# Mutating a minibinder against a DUF4280 protein

The target is a DUF4280 domain-containing protein from Flavobacteriaceae. The site combines short strands with their neighboring loops, and the binder is an 86-residue minibinder. All structures and outcomes here are computed, and none has been tested in an experiment.

Target sequence: MEDYIVVESATMQCKYGSVESSFLNSEDHGFKIEDKNPILDSNVNICDFIFCCLHKKACEFETLEKKWLNTANSGTAEGKYITTKSVLLCKQGGVISIVNSGQDCIIEKAGTLKIVGLK

Starting binder: GVVFELKQDGNKATFTHRDPKDGRIIRRQTITTSDPDNPRVEVTNLTIVEKDNVVTINMDIYLYDKDGKLIGDIIPDDMEIELKDN

Structure prediction before any mutation:
Amino acid sequence: MEDYIVVESATMQCKYGSVESSFLNSEDHGFKIEDKNPILDSNVNICDFIFCCLHKKACEFETLEKKWLNTANSGTAEGKYITTKSVLLCKQGGVISIVNSGQDCIIEKAGTLKIVGLK
Amino acid sequence: GVVFELKQDGNKATFTHRDPKDGRIIRRQTITTSDPDNPRVEVTNLTIVEKDNVVTINMDIYLYDKDGKLIGDIIPDDMEIELKDN
């Protein structure tokens, strides 16, 4: 269960950030997963990470590229989904990764089953 | 093994994976199209393979609007369900 499509309620972290962050916005691309908008690779509108441990100062997050990397191979006419394996690069040297995809699936607690990956 | 079930109700498609022994829900997930009048979710290339204690499921999901235009797809890597407790 490591490669889920990221939806609007996802959380993320920077390698050098002091807190997790979230998306500032999302758009309706024609469907919802678990009643939430999926996030496409062009959505780089995230909260910052407050403090940068690499530079020892307030986070000055700015994307190196205007897109997430390591996306799904599928998507919409407007872009590719990002997944729990996607990363966003910061000009200040940080690497932003997904902590939680935001999807709220029902997962059986009986302990024997592990679901690995949607891309 | 795992029993896979796709149920469509209006603009909502529900994917359910059940344990074949007792029918309990292992996983359930929904996809809802934004057009309530003609939601279509199509699944193709469904394969289910069990090897050693892992069930591998692969399928392609296509989403269409009311006019039949493709609005998006979900083409995942293999879904694996590891079976543990005997």

In the starting model, binder Thr30, Thr32 and Ser34, on strand 3 and the loop after it, form backbone hydrogen bonds with target Glu34, Lys32 and Gly30. On binder strand 7, Asp73 bonds to target Gly75 and Tyr81, while Ile74 rests against target Ile5 and Tyr81. Each step mutates the baseline, meaning the best design so far, and is compared with it.

## Step 1: I71L/P76Y/K84L

I71L/P76Y/K84L is predicted to be beneficial and becomes the baseline. On strand 7, Leu71 lies against target Gly30 as isoleucine did, while Tyr76 loses proline's faint contact with target Lys119. Loop residue 84 lets go of target Thr112. The pose shifts, bringing binder Gln29 against target Ile33 and separating the like charges of binder Asp77 and target Asp3. Either change may help, but no single mutation can take the credit.

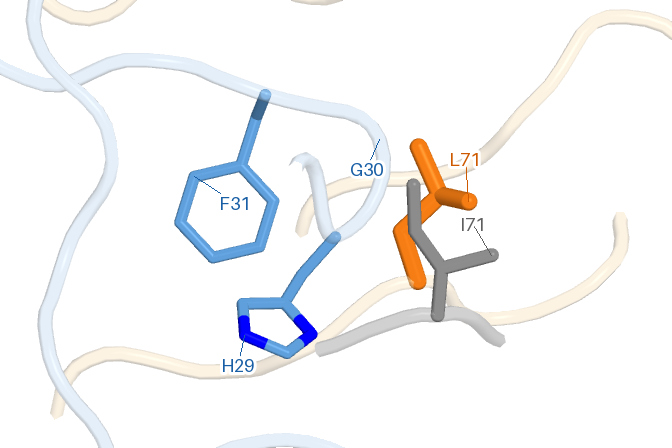
I71L, with the old side chain in gray, the new one in orange, and target His29, Gly30 and Phe31 in blue. Throughout, dashed lines are the polar contacts of just the one model drawn; the discussion ignores those that don't recur across predictions.

## Step 2: I25L

I25L is predicted to be neutral, so the baseline stays. Ile25, on strand 3, sits against target Glu108, whereas leucine only grazes target Ile106, Ile107 and Glu108. In the shifted pose, binder Asn86 meets target Thr112, perhaps offsetting the looser fit.

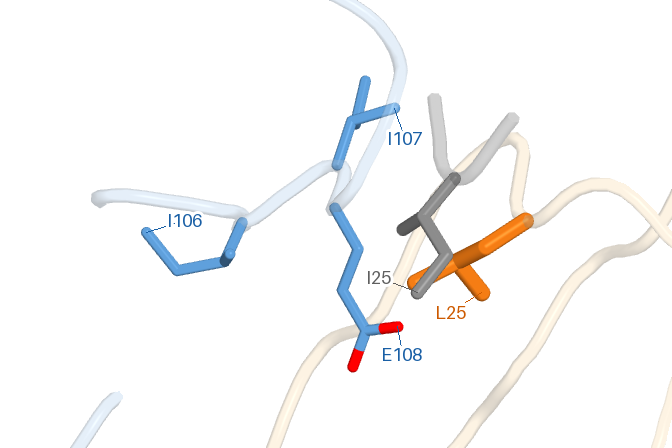
I25L beside target Ile106, Ile107 and Glu108, with the old binder overlaid on the new pose.

## Step 3: I25T

I25T scores about level with the baseline and is not kept. The smaller, polar threonine hardly reaches target Glu108, and binder Ile81 settles against target Leu113. Close packing at position 25 seems dispensable.

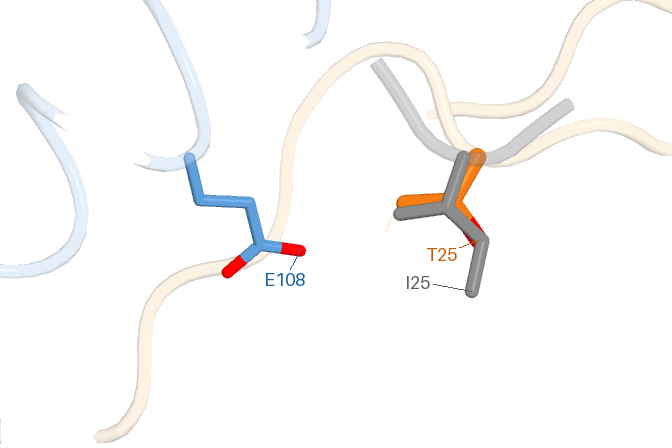
I25T near target Glu108, with the old binder overlaid on the new pose.

## Step 4: S34V

S34V is expected to hurt. Valine preserves this loop residue's backbone pairing and packing with target Gly30. Without serine's hydroxyl, however, it loses the side-chain hydrogen bonds to target Asp28 and the Gly30 backbone, which probably explains the cost. Binder Gln29 also slips away from target Ile33.

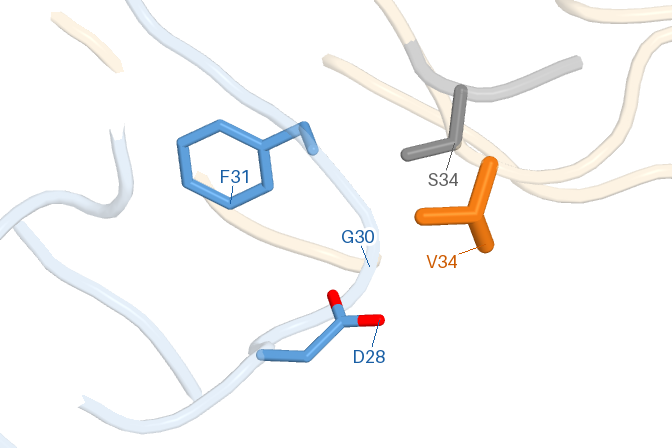
S34V with target Asp28, Gly30 and Phe31.

## Step 5: R18I/T30H/G72Q

R18I/T30H/G72Q scores far below the baseline, and the binder cannot be placed reliably. Beforehand, Arg18 on strand 2 has no lasting target contact, Thr30 pairs with target Glu34, and Gly72 on strand 7 skims target Phe31, Gly75, Thr76 and Tyr81. Larger side chains at 30 or 72 could crowd the interface, though their effects cannot be separated.

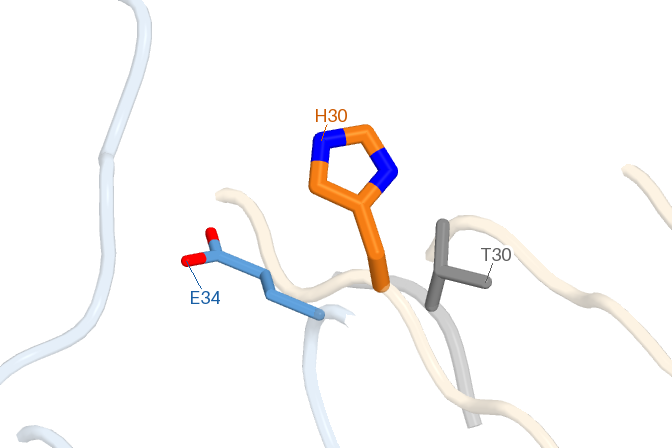
T30H beside target Glu34.

## Step 6: L6V/R27I/L71S

L6V/R27I/L71S is predicted to be severely damaging, with no dependable binding pose. In the baseline, Leu6 on strand 1 is outside the interface, Arg27 on strand 3 brushes target Glu2 and Tyr4, and Leu71 covers target Gly30. Losing that nonpolar cover is one plausible cause.

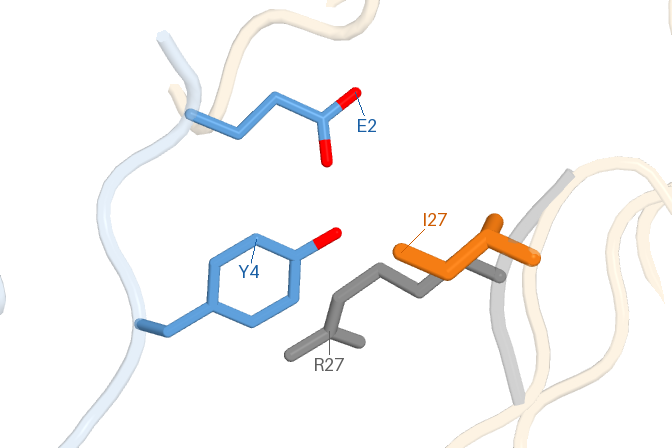
R27I near target Glu2 and Tyr4, with the variant overlaid on the earlier pose.

## Step 7: V2Y/T30V/I31Y

V2Y/T30V/I31Y is expected to hurt badly, and no convincing complex emerges. Val2, in a binder loop, has no regular target partner, but Thr30 pairs with target Glu34 and Ile31 lightly touches target Phe31 and Lys32. A bulky tyrosine amid the paired strand might disrupt it, although the other mutations may contribute.

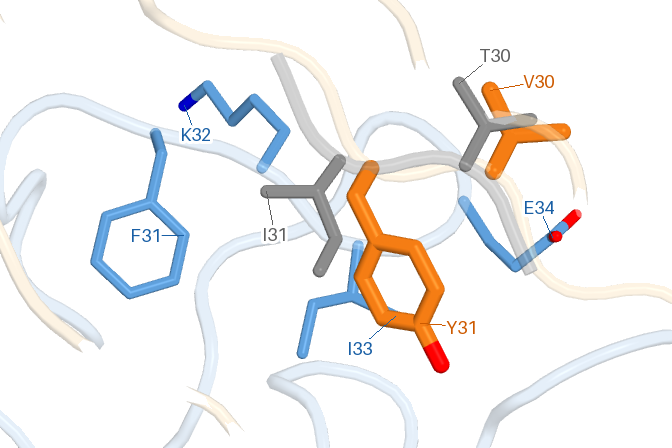
T30V/I31Y with target Phe31, Lys32, Ile33 and Glu34.

## Step 8: T30S

T30S is predicted to be tolerated, with no gain, so Thr30 stays. Serine retains the backbone hydrogen bonds to target Glu34, and binder Ile26 meets target Leu113 as the pose moves. Threonine's methyl group appears to matter little.

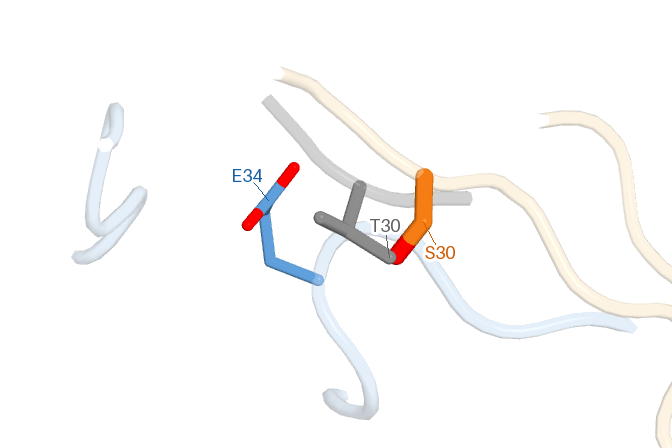
T30S next to target Glu34.

## Step 9: T32D

T32D is predicted to be strongly deleterious. Thr32 pairs with the backbone of target Lys32, but the aspartate variant has no reliable pose. An acid near a lysine might look attractive, yet aspartate favors strands much less than threonine does, and nearby target Asp35 may repel it.

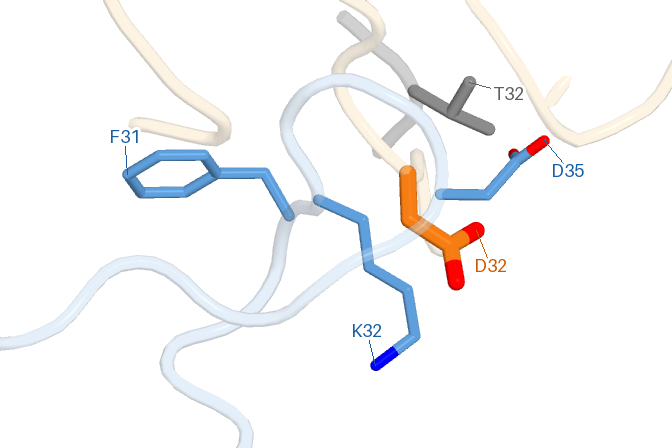
T32D near target Phe31, Lys32 and Asp35, with the variant overlaid on the earlier pose.

## Step 10: I74R

With I74R, the design scores far below the baseline and its placement becomes uncertain. Ile74 nestles among target Ile5, Ile33 and Tyr81. This hydrophobic patch probably cannot accommodate a long, charged side chain that is costly to pull out of water.

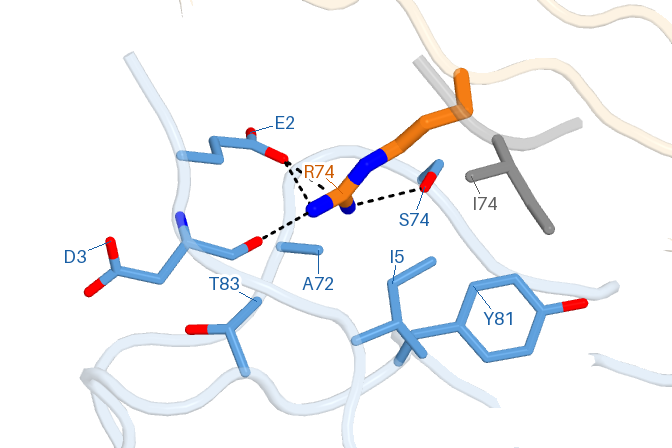
I74R with nearby target residues, including Ile5, Ser74 and Tyr81.

## Step 11: F4I/K7E/E80H

F4I/K7E/E80H is predicted to be damaging. Positions 4 and 7, on strand 1, make no sustained target contact before or after. On strand 8, His80 turns a marginal contact with target Glu2 into a backbone hydrogen bond. The shifted binder gains packing against target Leu113 and Leu118, while its Gln29 leaves target Ile33. These contacts do not readily explain the decline.

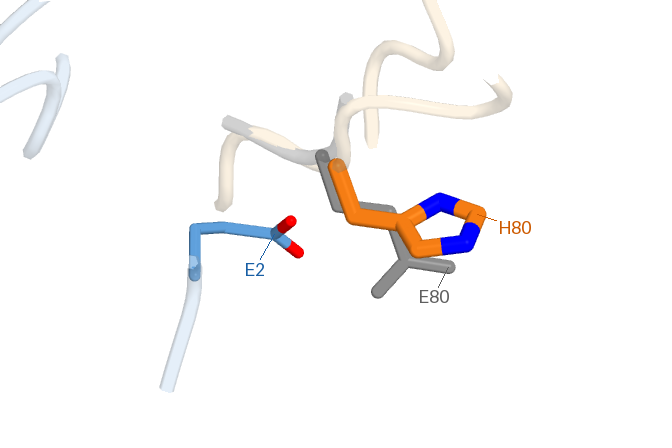
E80H beside target Glu2, with the old binder overlaid on the new pose.

## Step 12: L6K

L6K is expected to make little difference and is not carried forward. Neither leucine nor lysine at this strand 1 position engages the target consistently, which fits the result.

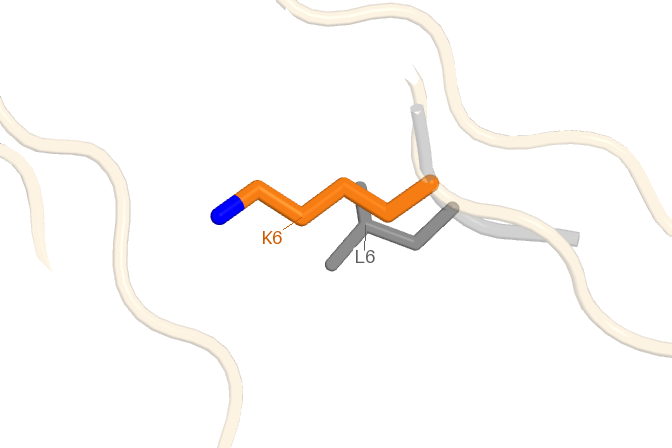
L6K, with the old binder overlaid on the new pose and no target residue close enough to draw.

## Step 13: F4D

F4D scores below the baseline and yields no trustworthy pose. Phe4 has no stable target contact to lose, so the cause may lie within the binder. Replacing an aromatic ring on strand 1 with a short acid could unsettle the fold.

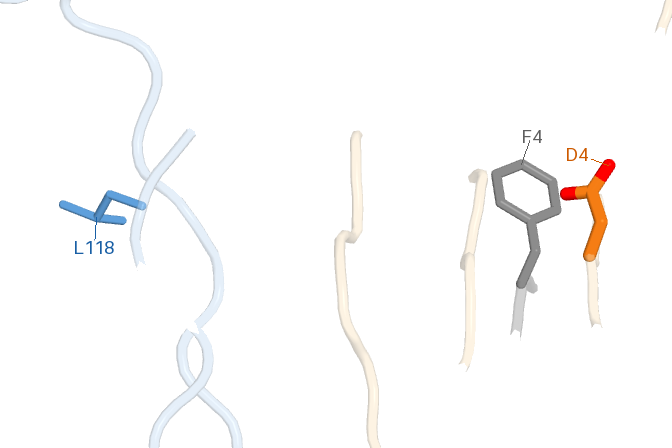
F4D with target Leu118.

## Step 14: V3W/D73T/I75Y

The combination V3W/D73T/I75Y is predicted to be deleterious. Position 3, on strand 1, stays out of the interface. On strand 7, Tyr75 lies against target Asn73 and Ser74 but loses Ile75's backbone bond to Ser74, which Thr73 now bonds to instead. Thr73 keeps the backbone links to target Gly75 and Tyr81, but lacks aspartate's side-chain bond to Gly75 and its packing against Ser74. Those losses may matter, though this step does not isolate them.

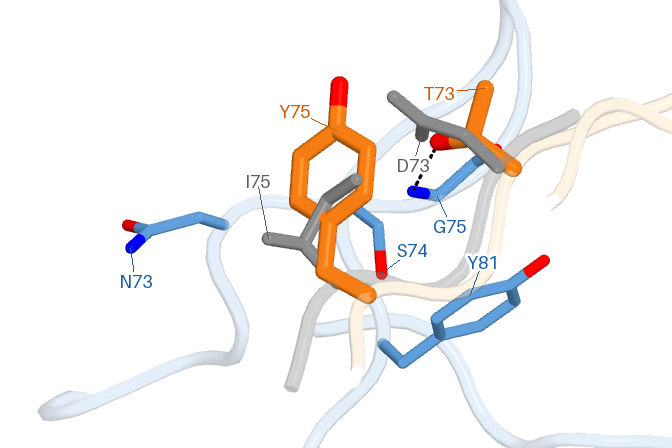
D73T/I75Y with target Asn73, Ser74, Gly75 and Tyr81.

## Step 15: L71T

L71T is expected to hurt greatly, leaving the complex without a well-defined arrangement. Leucine and isoleucine both rest on target Gly30, and threonine is probably too short and polar to replace them. That also fits step 6, which includes serine here.

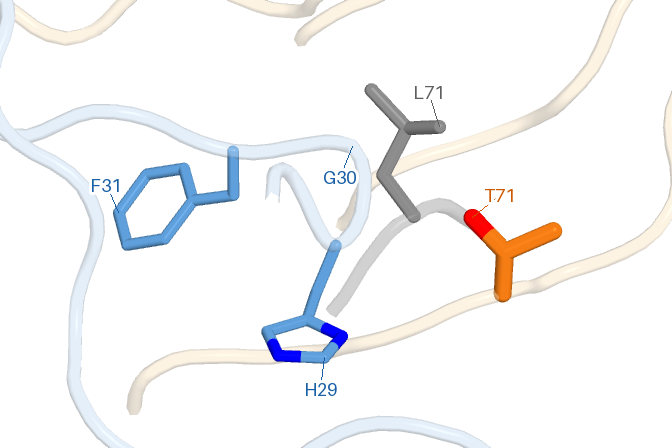
L71T beside target His29, Gly30 and Phe31.

## Step 16: T33F

T33F scores far above the baseline and replaces it. Like threonine, phenylalanine at this strand 3 position only skims target Gly30 and Phe31, so the benefit seems indirect. As the pose shifts, binder Ile31 closes against target Phe31 and Ile33, and binder Thr32 gains a hydrogen bond to target Asp35. The ring may help seat the strand more snugly.

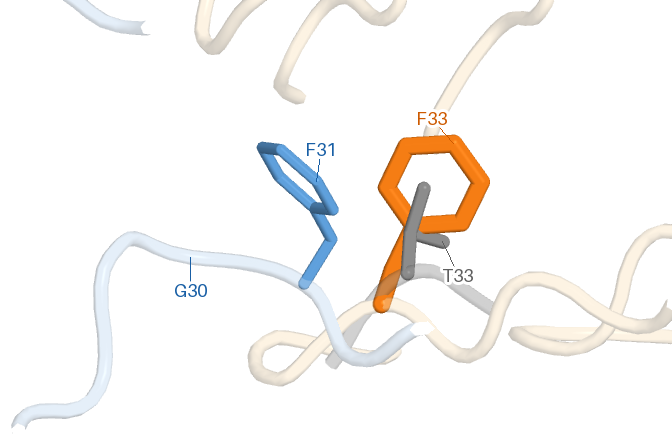
T33F near target Gly30 and Phe31.

## Step 17: R27F/Q29T/E80Q

R27F/Q29T/E80Q is predicted to be advantageous and is kept. On strand 3, Phe27 presses against target Cys105, where arginine made only glancing contacts with target Ile106, Ile107 and Leu118. Thr29 trades glutamine's packing against target Cys105 and Leu118 for a hydrogen bond to target Glu34, and Gln80 drops a slight contact with target Glu2. Binder Ile25 and Ile74 regain packing with target Glu108 and Ile33, respectively, while binder Tyr76 leaves target Leu118. Positions 27 and 29 may divide the nonpolar and polar work better, but the gain belongs to the set.

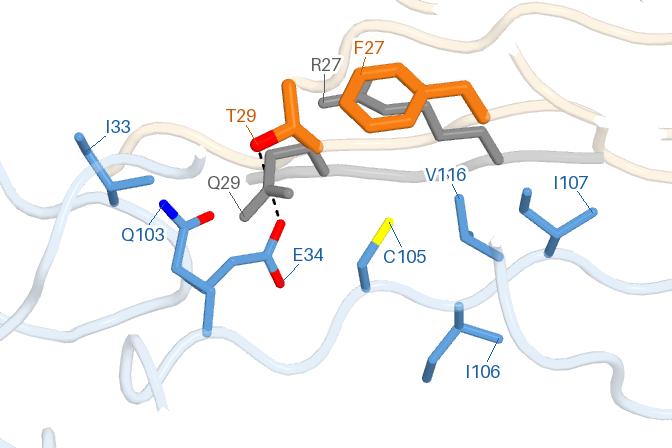
R27F/Q29T with nearby target residues, including Glu34, Cys105 and Ile106.

## The final design

The best design comes from step 17 and carries R27F/Q29T/T33F/I71L/P76Y/E80Q/K84L. It scores far above the start, and its interface is predicted with confidence.

Final binder: GVVFELKQDGNKATFTHRDPKDGRIIFRTTITFSDPDNPRVEVTNLTIVEKDNVVTINMDIYLYDKDGKLLGDIIYDDMQIELLDN

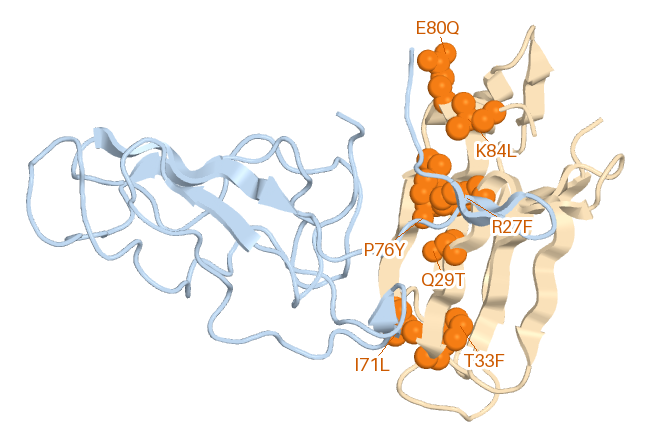
The final complex, with the target in pale blue, the binder in pale orange, and side chains that differ from the start as orange spheres.

## What this target wants from a binder

The predictions favor a binder whose backbone pairs with target Gly30, Lys32 and Glu34. Small hydroxyl side chains suit the pairing positions: threonine or serine at binder position 30, threonine at 32 to reach target Asp35, and serine at 34 to reach target Asp28. In the final model, binder Thr29 bonds to target Glu34, binder Lys12 forms a salt bridge with target Asp35, and binder Asp73 holds the loop around target Gly75.

Around this pairing, the models favor hydrophobic side chains. Binder Ile31, Leu63, Leu71 and Ile74 together cover target Ile5, Phe31, Ile33 and Tyr81, and binder Phe27 meets target Cys105. Phenylalanine is strongly preferred over threonine at binder position 33, despite little direct contact, while position 25 accepts isoleucine, leucine or threonine.

On the binder, the predictions argue against aspartate at 32, arginine at 74, a small polar residue at 71 and loss of the hydroxyl at 34. They also favor keeping Phe4, a reminder that a residue outside the interface is not always free to change.